The target is the bacterial phenolic acid decarboxylase PadC.

Target sequence: MPHGLVGKRIKYRYANGWEYQVYYESEQKVSYEVISGPFAGRRAYQVTCSREVAPNIFMVGWYEETGTVVVQTVNLNAMEVTGFVAFPRWVFDNPALTHGNKDDDLPRLMHMRETMPDAPREIVFEVARIFSVETSIGGEHEKV

Starting binder sequence: HPSRLSPEETRRNPARLLDNLLEIFREAGDEQAVRDAKRAFAEYERTGDAAEFYRKNQEIARASKARQ

A model of the two together, with the target as the first chain:
């Protein structure tokens, strides 16, 4: 049985004003849009590892086509996301290069991940407030 | 490098970040951070330099966190 984050679309905002909308499609897939901040307008999907680590608290991790590594805990009890993000140097310094749509831009982004300066990575470790939680149509027990 | 964002989306992104920051700083009662964010945005409006605006925002947010 999938954990309780699956099927949820959440919106959250970090203390530095960066804002995201994330859909947790399965235990191994997310899709998201960056709504606010230097990466705003970026849309992507990612293969993830995720699990419930305590009641209504989930750990989710992924490795992006840009080379960015993300680990987050999603605490639906506290309505918080704690995000650990390790940005390649080129990504953090040039956010506009990551804008667009993963399907259209994947070869370009993968090439940059392989060729652009990776070090020193910029680490962002911040807490975001969840301000919206929606269960999408994919709910297992939804009735018409 | 050219953004894949529409021209309208490009113009809205710094303003949306400002709105979020002002909400956060006002809720914290940090009037210095409010003034600093508004000043940084005004400079962005004059220069068009979004990268500098984003860099200043990180400085302002760190200073605000340190004051709390």
């Amino acid at each position: 049985m999938p954990h309780g984050l699956v099927g949820k679309r959440i919106k959250y905002r970090y203390a530095n004003g960066w804002e995201y909308q994330v859909y947790y499609e399965s235990e191994q897939k997310v899709s998201y849009e960056v709504i606010s901040g230097p990466f705003a307008g970026r849309r992507a999907y990612q293969v993830t590892c995720s699990r419930e680590v305590a009641p209504n608290i989930f750990m989710v991790g992924w490795y992006e086509e840009t080379g960015t590594v993300v680990v987050q805990t999603v605490n639906l009890n506290a309505m918080e996301v704690t995000g650990f993000v390790a940005f390649p140097r080129w990504v953090f310094d040039n956010p506009a290069l990551t804008h667009g749509n993963k399907d259209d831009d994947l070869p370009r982004l993968m090439h940059m991940r392989e060729t652009m300066p990776d070090a020193p990575r910029e680490i962002v470790f911040e807490v975001a407030r969840i301000f919206s939680v929606e269960t999408s149509i994919g709910g297992e027990h939804e009735k018409v | 490098h050219p953004s894949r964002l529409s021209p309208e989306e490009t113009r809205r992104n710094p303003a949306r970040l400002l709105d979020n920051l002002l909400e956060i700083f006002r809720e914290a009662g940090d009037e210095q951070a409010v003034r600093d964010a508004k000043r940084a945005f005004a400079e962005y409006e004059r220069t068009g330099d979004a990268a500098e605006f984003y860099r200043k925002n990180q400085e302002i947010a760190r200073a605000s966190k340190a004051r709390q």

All structures and binding effects described here come from computer prediction, and none has been measured in a laboratory.

## Mutant 1: Y54M

The binder's Tyr54, in helix 3, rests against Gly37 and Pro38 in a target loop. True or false: compared with the parent sequence (the best design so far, here the starting one), Y54M changes predicted binding very little.

Prediction: False; binding deteriorates. The mutant has no reliable docked position. A flexible methionine probably cannot replace the flat ring that lies against this loop.

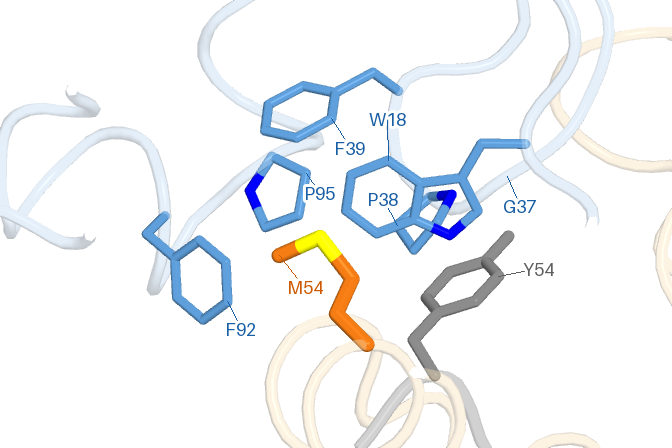
Y54M near the target's Trp18, Gly37 and Pro38, with the old side chain in gray, the new one in orange and target residues in blue. Each close-up shows one of several predicted models, with close polar atoms joined by dashes; a bond that most other predictions lack is treated as absent in the text.

## Mutant 2: N20Q

Asn20, in binder helix 1, hydrogen-bonds to the target's Arg13, Glu19 and Ser36 and to the backbone of Gly17. Does N20Q increase predicted binding, decrease it or leave it unchanged?

Prediction: It decreases sharply, and no dependable complex emerges. Glutamine keeps the amide but adds a carbon, which likely pushes that group past its partners.

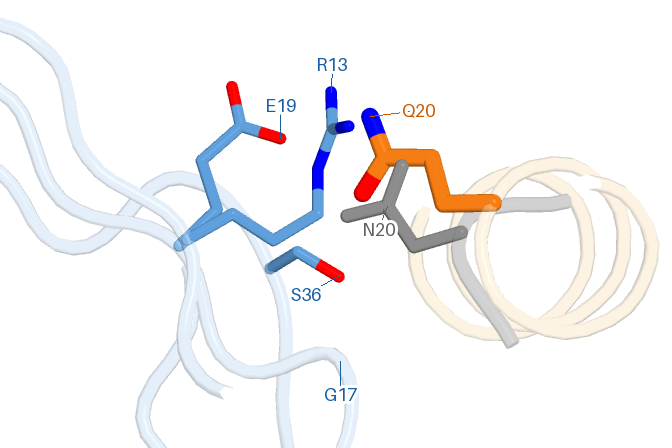
N20Q overlaid on the parent's pose, beside the target's Arg13, Gly17, Glu19 and Ser36.

## Mutant 3: L21W

Leu21, also in binder helix 1, lies against the target's Asn16 and Gly17. Relative to the parent sequence, is the L21W mutant expected to bind more tightly or more loosely?

Prediction: Much more loosely. Its placement on the target becomes uncertain, perhaps because tryptophan is too bulky to sit so near the target's backbone.

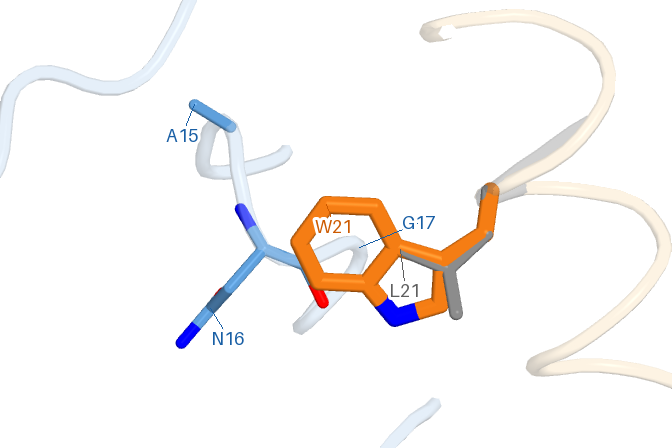
L21W superimposed on the parent's pose, with the target's Ala15, Asn16 and Gly17.

## Mutant 4: N20D

The binder's Asn20 uses its amide in a hydrogen-bond network with the target's Arg13, Gly17, Glu19 and Ser36. Does N20D, which keeps the shape and adds a negative charge, make a better predicted binder?

Prediction: No, a far worse one, without a trustworthy pose. Aspartate cannot donate hydrogen bonds as the amide does, and the target's Glu19 may repel it. Matching the size is apparently not enough.

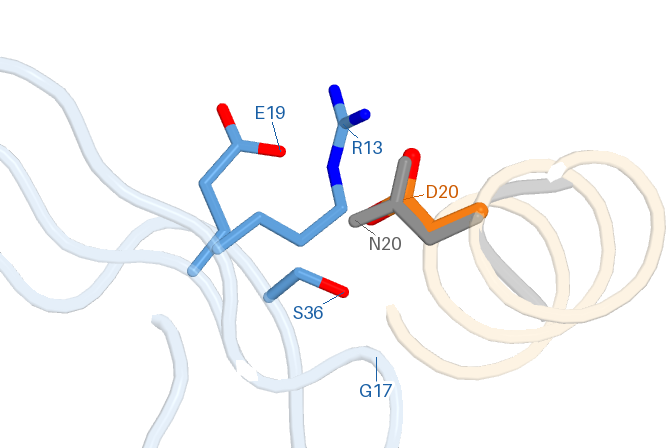
N20D placed in the parent's pose among the target's Arg13, Gly17, Glu19 and Ser36.

## Mutant 5: N20E

The target partners of the binder's Asn20 include both positive Arg13 and negative Glu19. Is N20E good or bad for predicted binding?

Prediction: Very bad. No convincing binding arrangement is found. Glutamate could in principle pair with Arg13, but it probably combines the drawbacks of glutamine and aspartate: too much length and no hydrogen-bond donor.

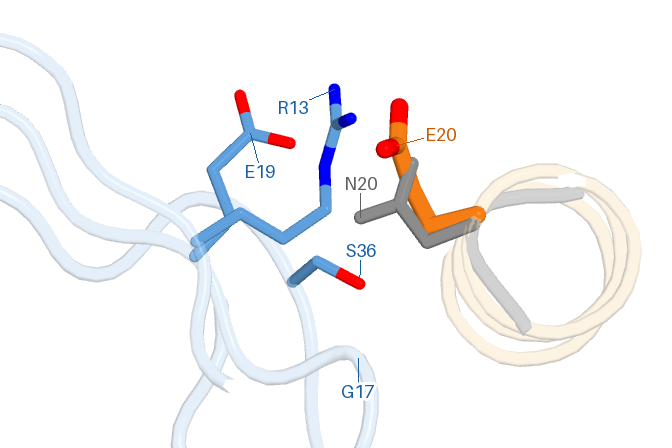
N20E overlaid on the parent's pose, near the target's Arg13, Gly17, Glu19 and Ser36.

## Mutant 6: P14V

Pro14, early in binder helix 1, has no consistent contact with the target. True or false: compared with the parent sequence, P14V makes little difference to predicted binding.

Prediction: False; binding improves greatly. Val14 makes no lasting contact either. Elsewhere, the binder's Asn57 gains hydrogen bonds to the target's Trp18 and the backbone of Asn16, while the binder's Leu5 leaves the target's Gly41.

The effect looks indirect: replacing a rigid proline may let the helices settle differently against the target. P14V becomes part of the parent sequence.

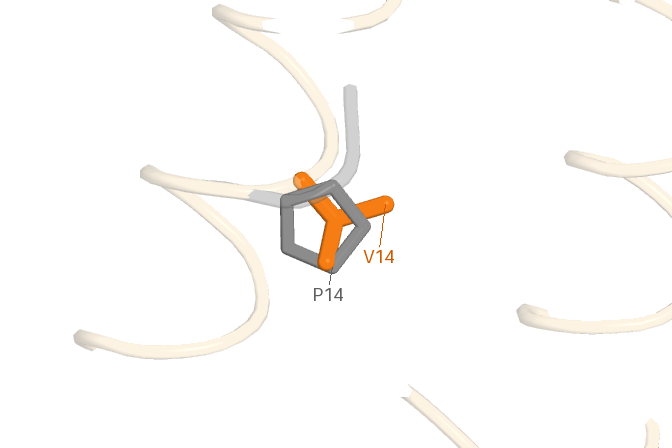
P14V, with no target residue close enough to be drawn.

## Mutant 7: K65Q

Lys65, in binder helix 3, forms a salt bridge with the target's Glu126. How would you classify predicted binding after K65Q: increased, decreased or unchanged?

Prediction: Strongly decreased. The binder can no longer be placed with confidence. Glutamine is polar but neutral, so the result suggests that the positive charge facing Glu126 matters.

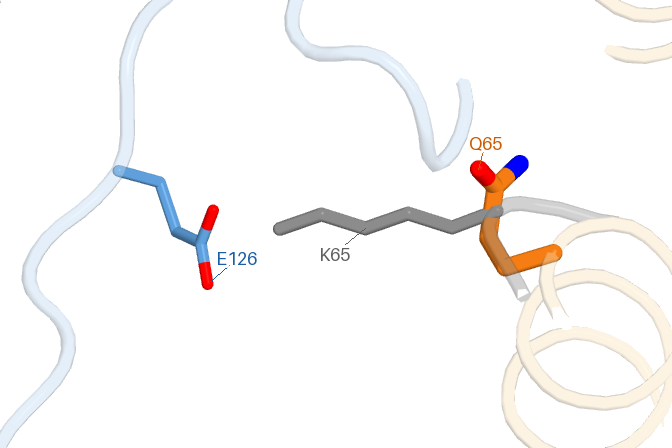
K65Q superimposed on the parent's pose, opposite the target's Glu126.

## Mutant 8: L21Y

In the current parent sequence, Leu21 touches the target's Asn16. Is the L21Y mutant predicted to be a tighter or a looser binder?

Prediction: Far looser. Tyr21 still touches Asn16, and the binder's Arg16 gains a contact with the target's Ser36, so the contacts do not explain the loss. Together with L21W, it suggests that large aromatic rings fit poorly here.

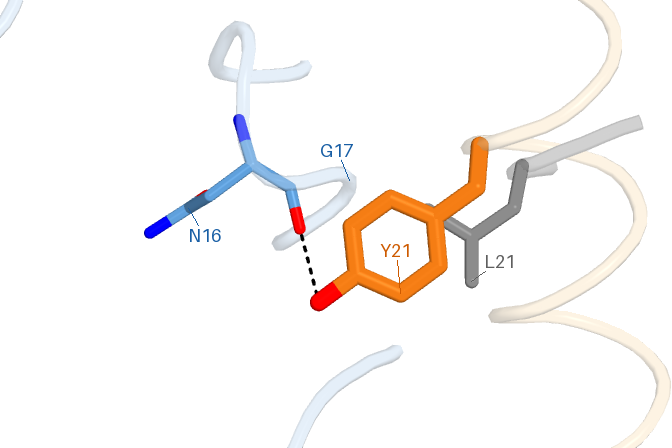
L21Y beside the target's Asn16 and Gly17.

## Mutant 9: P2L

Pro2, in the binder's N-terminal loop, makes no sustained contact with the target. Is P2L expected to make this a better binder?

Prediction: Yes, it is. Leu2 reaches Leu97 on a target helix. The binder's Arg4 stops packing against the target's Asp105, though their salt bridge remains. Bringing the leucines together probably buries some hydrophobic surface and helps tether the loop. The parent sequence now carries P2L as well as P14V.

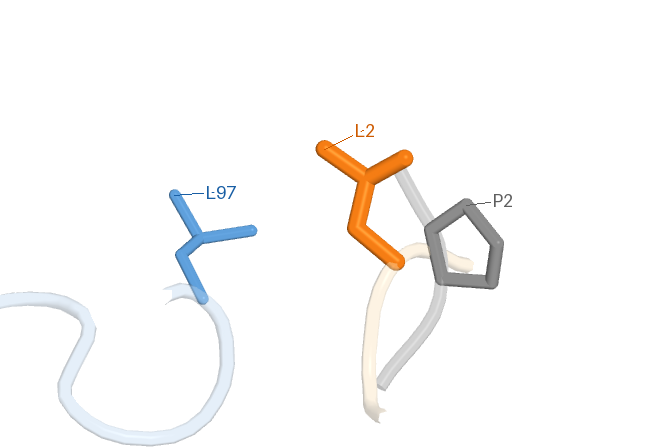
P2L next to the target's Leu97.

## Mutant 10: Q58F

Gln58, in binder helix 3, hydrogen-bonds to the target's Asn16 and, in the starting design, also touched Trp18. Good or bad for predicted binding: Q58F?

Prediction: Decidedly bad, with no well-defined complex. Phenylalanine cannot keep the hydrogen bond, and its ring may crowd Asn16. A nearby target tryptophan does not guarantee that an aromatic side chain will fit.

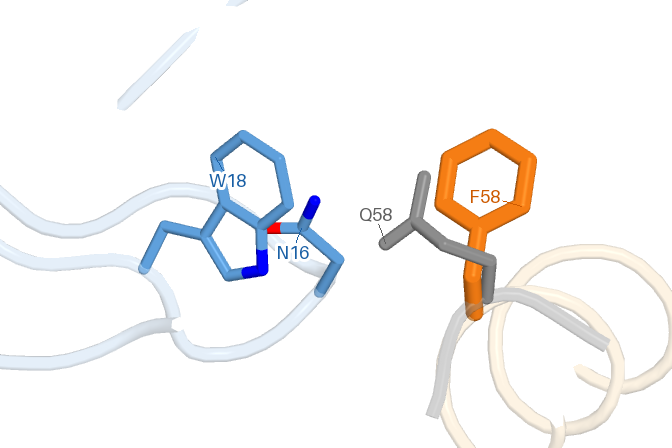
Q58F placed in the parent's pose, by the target's Asn16 and Trp18.

## Mutant 11: Y54F

The binder's Tyr54 covers the target's Gly37 and Pro38. True or false: Y54F, which removes only the hydroxyl, barely alters predicted binding relative to the parent sequence.

Prediction: False; binding deteriorates badly, and the pose becomes unreliable. The ring alone thus seems insufficient. The parent shows no steady hydrogen bond from this hydroxyl to the target, so the contacts leave its role unexplained.

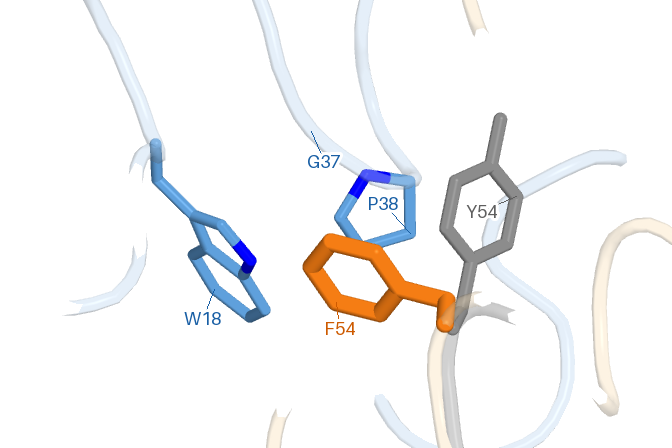
Y54F overlaid on the parent's pose, with the target's Trp18, Gly37 and Pro38.

## Mutant 12: L17M

Leu17, in binder helix 1, nestles against the target's Gly17 and Gly37. Does predicted binding rise, fall or hold steady with L17M?

Prediction: It falls steeply. Met17 keeps those contacts and reaches the target's Trp18, and the binder's Tyr54 gains a hydrogen bond to the backbone of Gly37. But the binder's Arg16 and Asn57 lose their hydrogen bonds to the target backbone at Ile35 and Asn16, respectively, and its Asn20 no longer packs against Gly17.

The longer side chain may shift the helices enough to cost more than it adds.

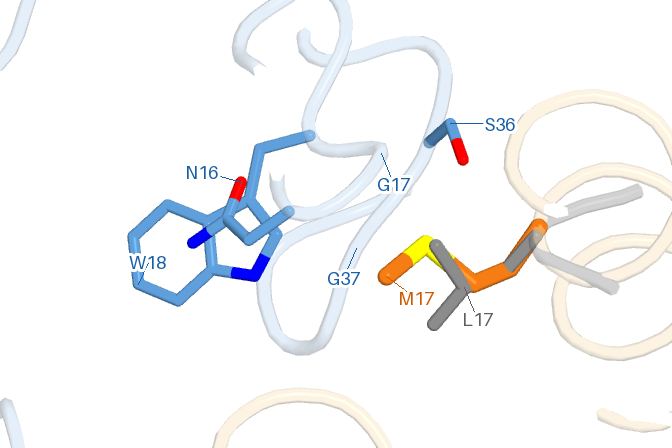
L17M among the target's Asn16, Gly17, Trp18, Ser36 and Gly37.

## Mutant 13: Y54L

The binder's Tyr54 presents an aromatic face to the target's Gly37 and Pro38. Should we expect the branched, aliphatic Y54L mutant to bind more tightly or more loosely than the parent sequence?

Prediction: Much more loosely. The binder adopts a different pose, with Leu54 against the target's Ile57. As methionine and phenylalanine also fall short, the original site appears to need both the ring and the hydroxyl of tyrosine.

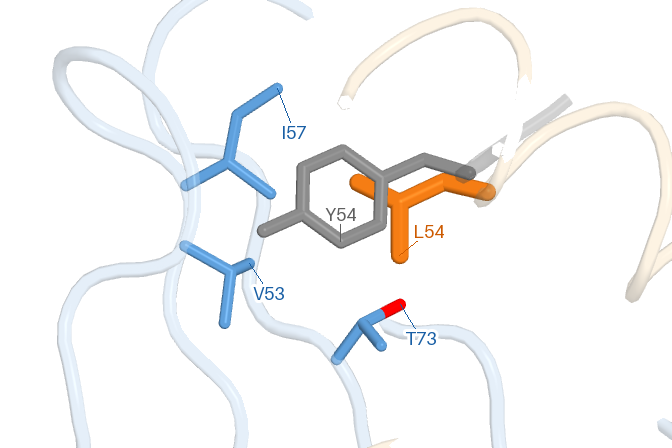
Y54L with the parent laid onto the mutant's pose, near the target's Val53, Ile57 and Thr73.

## Mutant 14: R16W

Arg16, in binder helix 1, runs along the target's Ile35 and Ser36 and hydrogen-bonds to the backbone of Ile35. Does R16W yield a better predicted binder?

Prediction: No, a much worse one, for which no docking is convincing. Arginine can lie along a strand while its tip reaches the backbone, a combination that rigid tryptophan probably cannot copy.

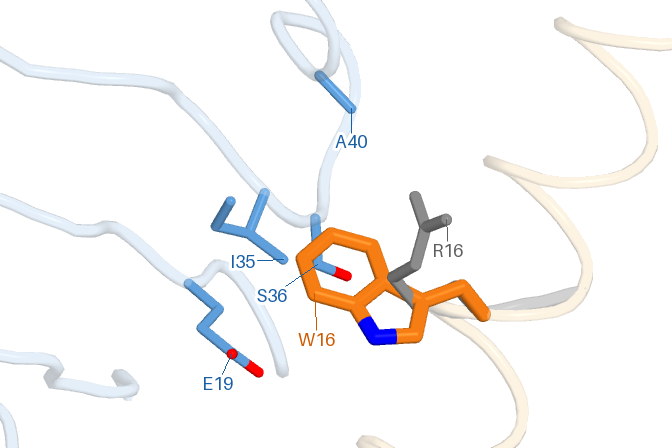
R16W superimposed on the parent's pose, beside the target's Glu19, Ile35, Ser36 and Ala40.

## Mutant 15: N20S

In the current parent sequence, Asn20 touches the target's Arg13 and Gly17 and hydrogen-bonds to Glu19, Ser36 and the Gly17 backbone. Is the smaller side chain of N20S good or bad for predicted binding?

Prediction: Very bad. Ser20 still touches Gly17 but makes none of the hydrogen bonds, and the binder's Arg4 loses contact with the target's His99. Serine is likely too short. Across the substitutions tried here, only asparagine seems to combine the necessary reach and chemistry.

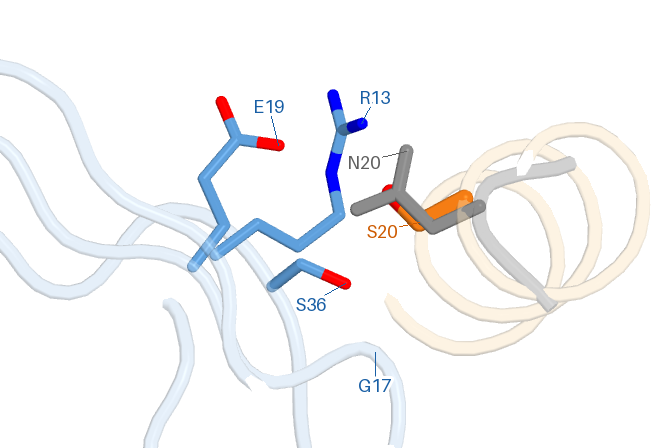
N20S with the target's Arg13, Gly17, Glu19 and Ser36.

## Mutant 16: L5F

Leu5, in the binder's N-terminal loop, leans on the target's His99. True or false: compared with the parent sequence, L5F has little effect on predicted binding.

Prediction: False; binding deteriorates greatly. Phe5 keeps His99 and also touches the target's Ala40 and Gly41, but the binder's Asn13 loses its hydrogen bond to the Ala40 backbone. The ring may displace this polar contact, and the added packing does not appear to compensate.

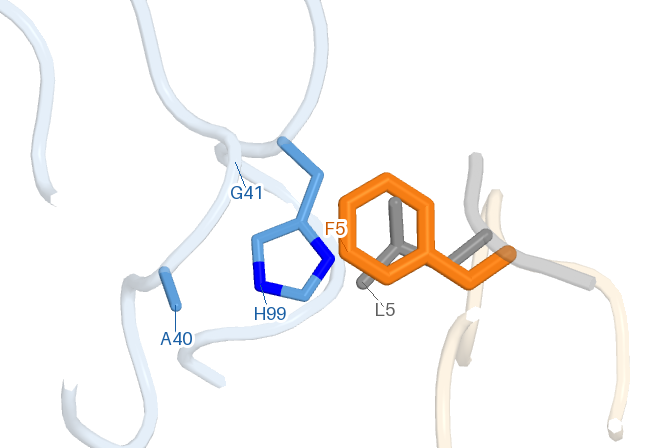
L5F near the target's Ala40, Gly41 and His99.

## What PadC wants from a binder

The best design carries P2L and P14V. It is predicted to bind far better than the starting design, with a confidently modelled interface.

Final binder sequence: HLSRLSPEETRRNVARLLDNLLEIFREAGDEQAVRDAKRAFAEYERTGDAAEFYRKNQEIARASKARQ

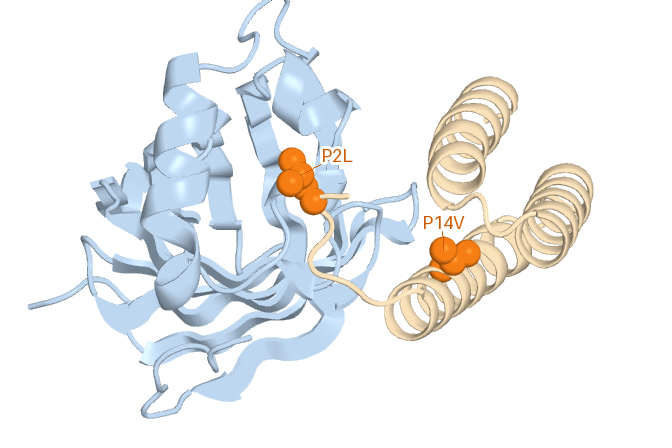
The final complex, with the target in pale blue, the binder in pale orange and the substituted side chains as orange spheres.

The predictions favor a close fit around the target's Asn16, Gly17 and Ile35 to Pro38. In binder helix 1, that means asparagine at 20 for its hydrogen-bond network, arginine at 16 to reach the target backbone, and leucines at 17 and 21. In helix 3, they favor tyrosine at 54, a hydrogen-bonding glutamine at 58 and a positive lysine at 65 opposite the target's Glu126. The binder's Asn57 and Asn13 add hydrogen bonds, and its Arg4 and Glu23 pair with the target's Asp105 and Arg13, though none of these four was varied.

Outside that core, the predictions favor valine over proline at binder position 14 and a hydrophobic leucine at 2, facing the target's Leu97. They argue against new aromatic rings at 5, 16, 21 and 58, against changing the length or charge at 20, and against adding packing at the expense of hydrogen bonds to the target's backbone.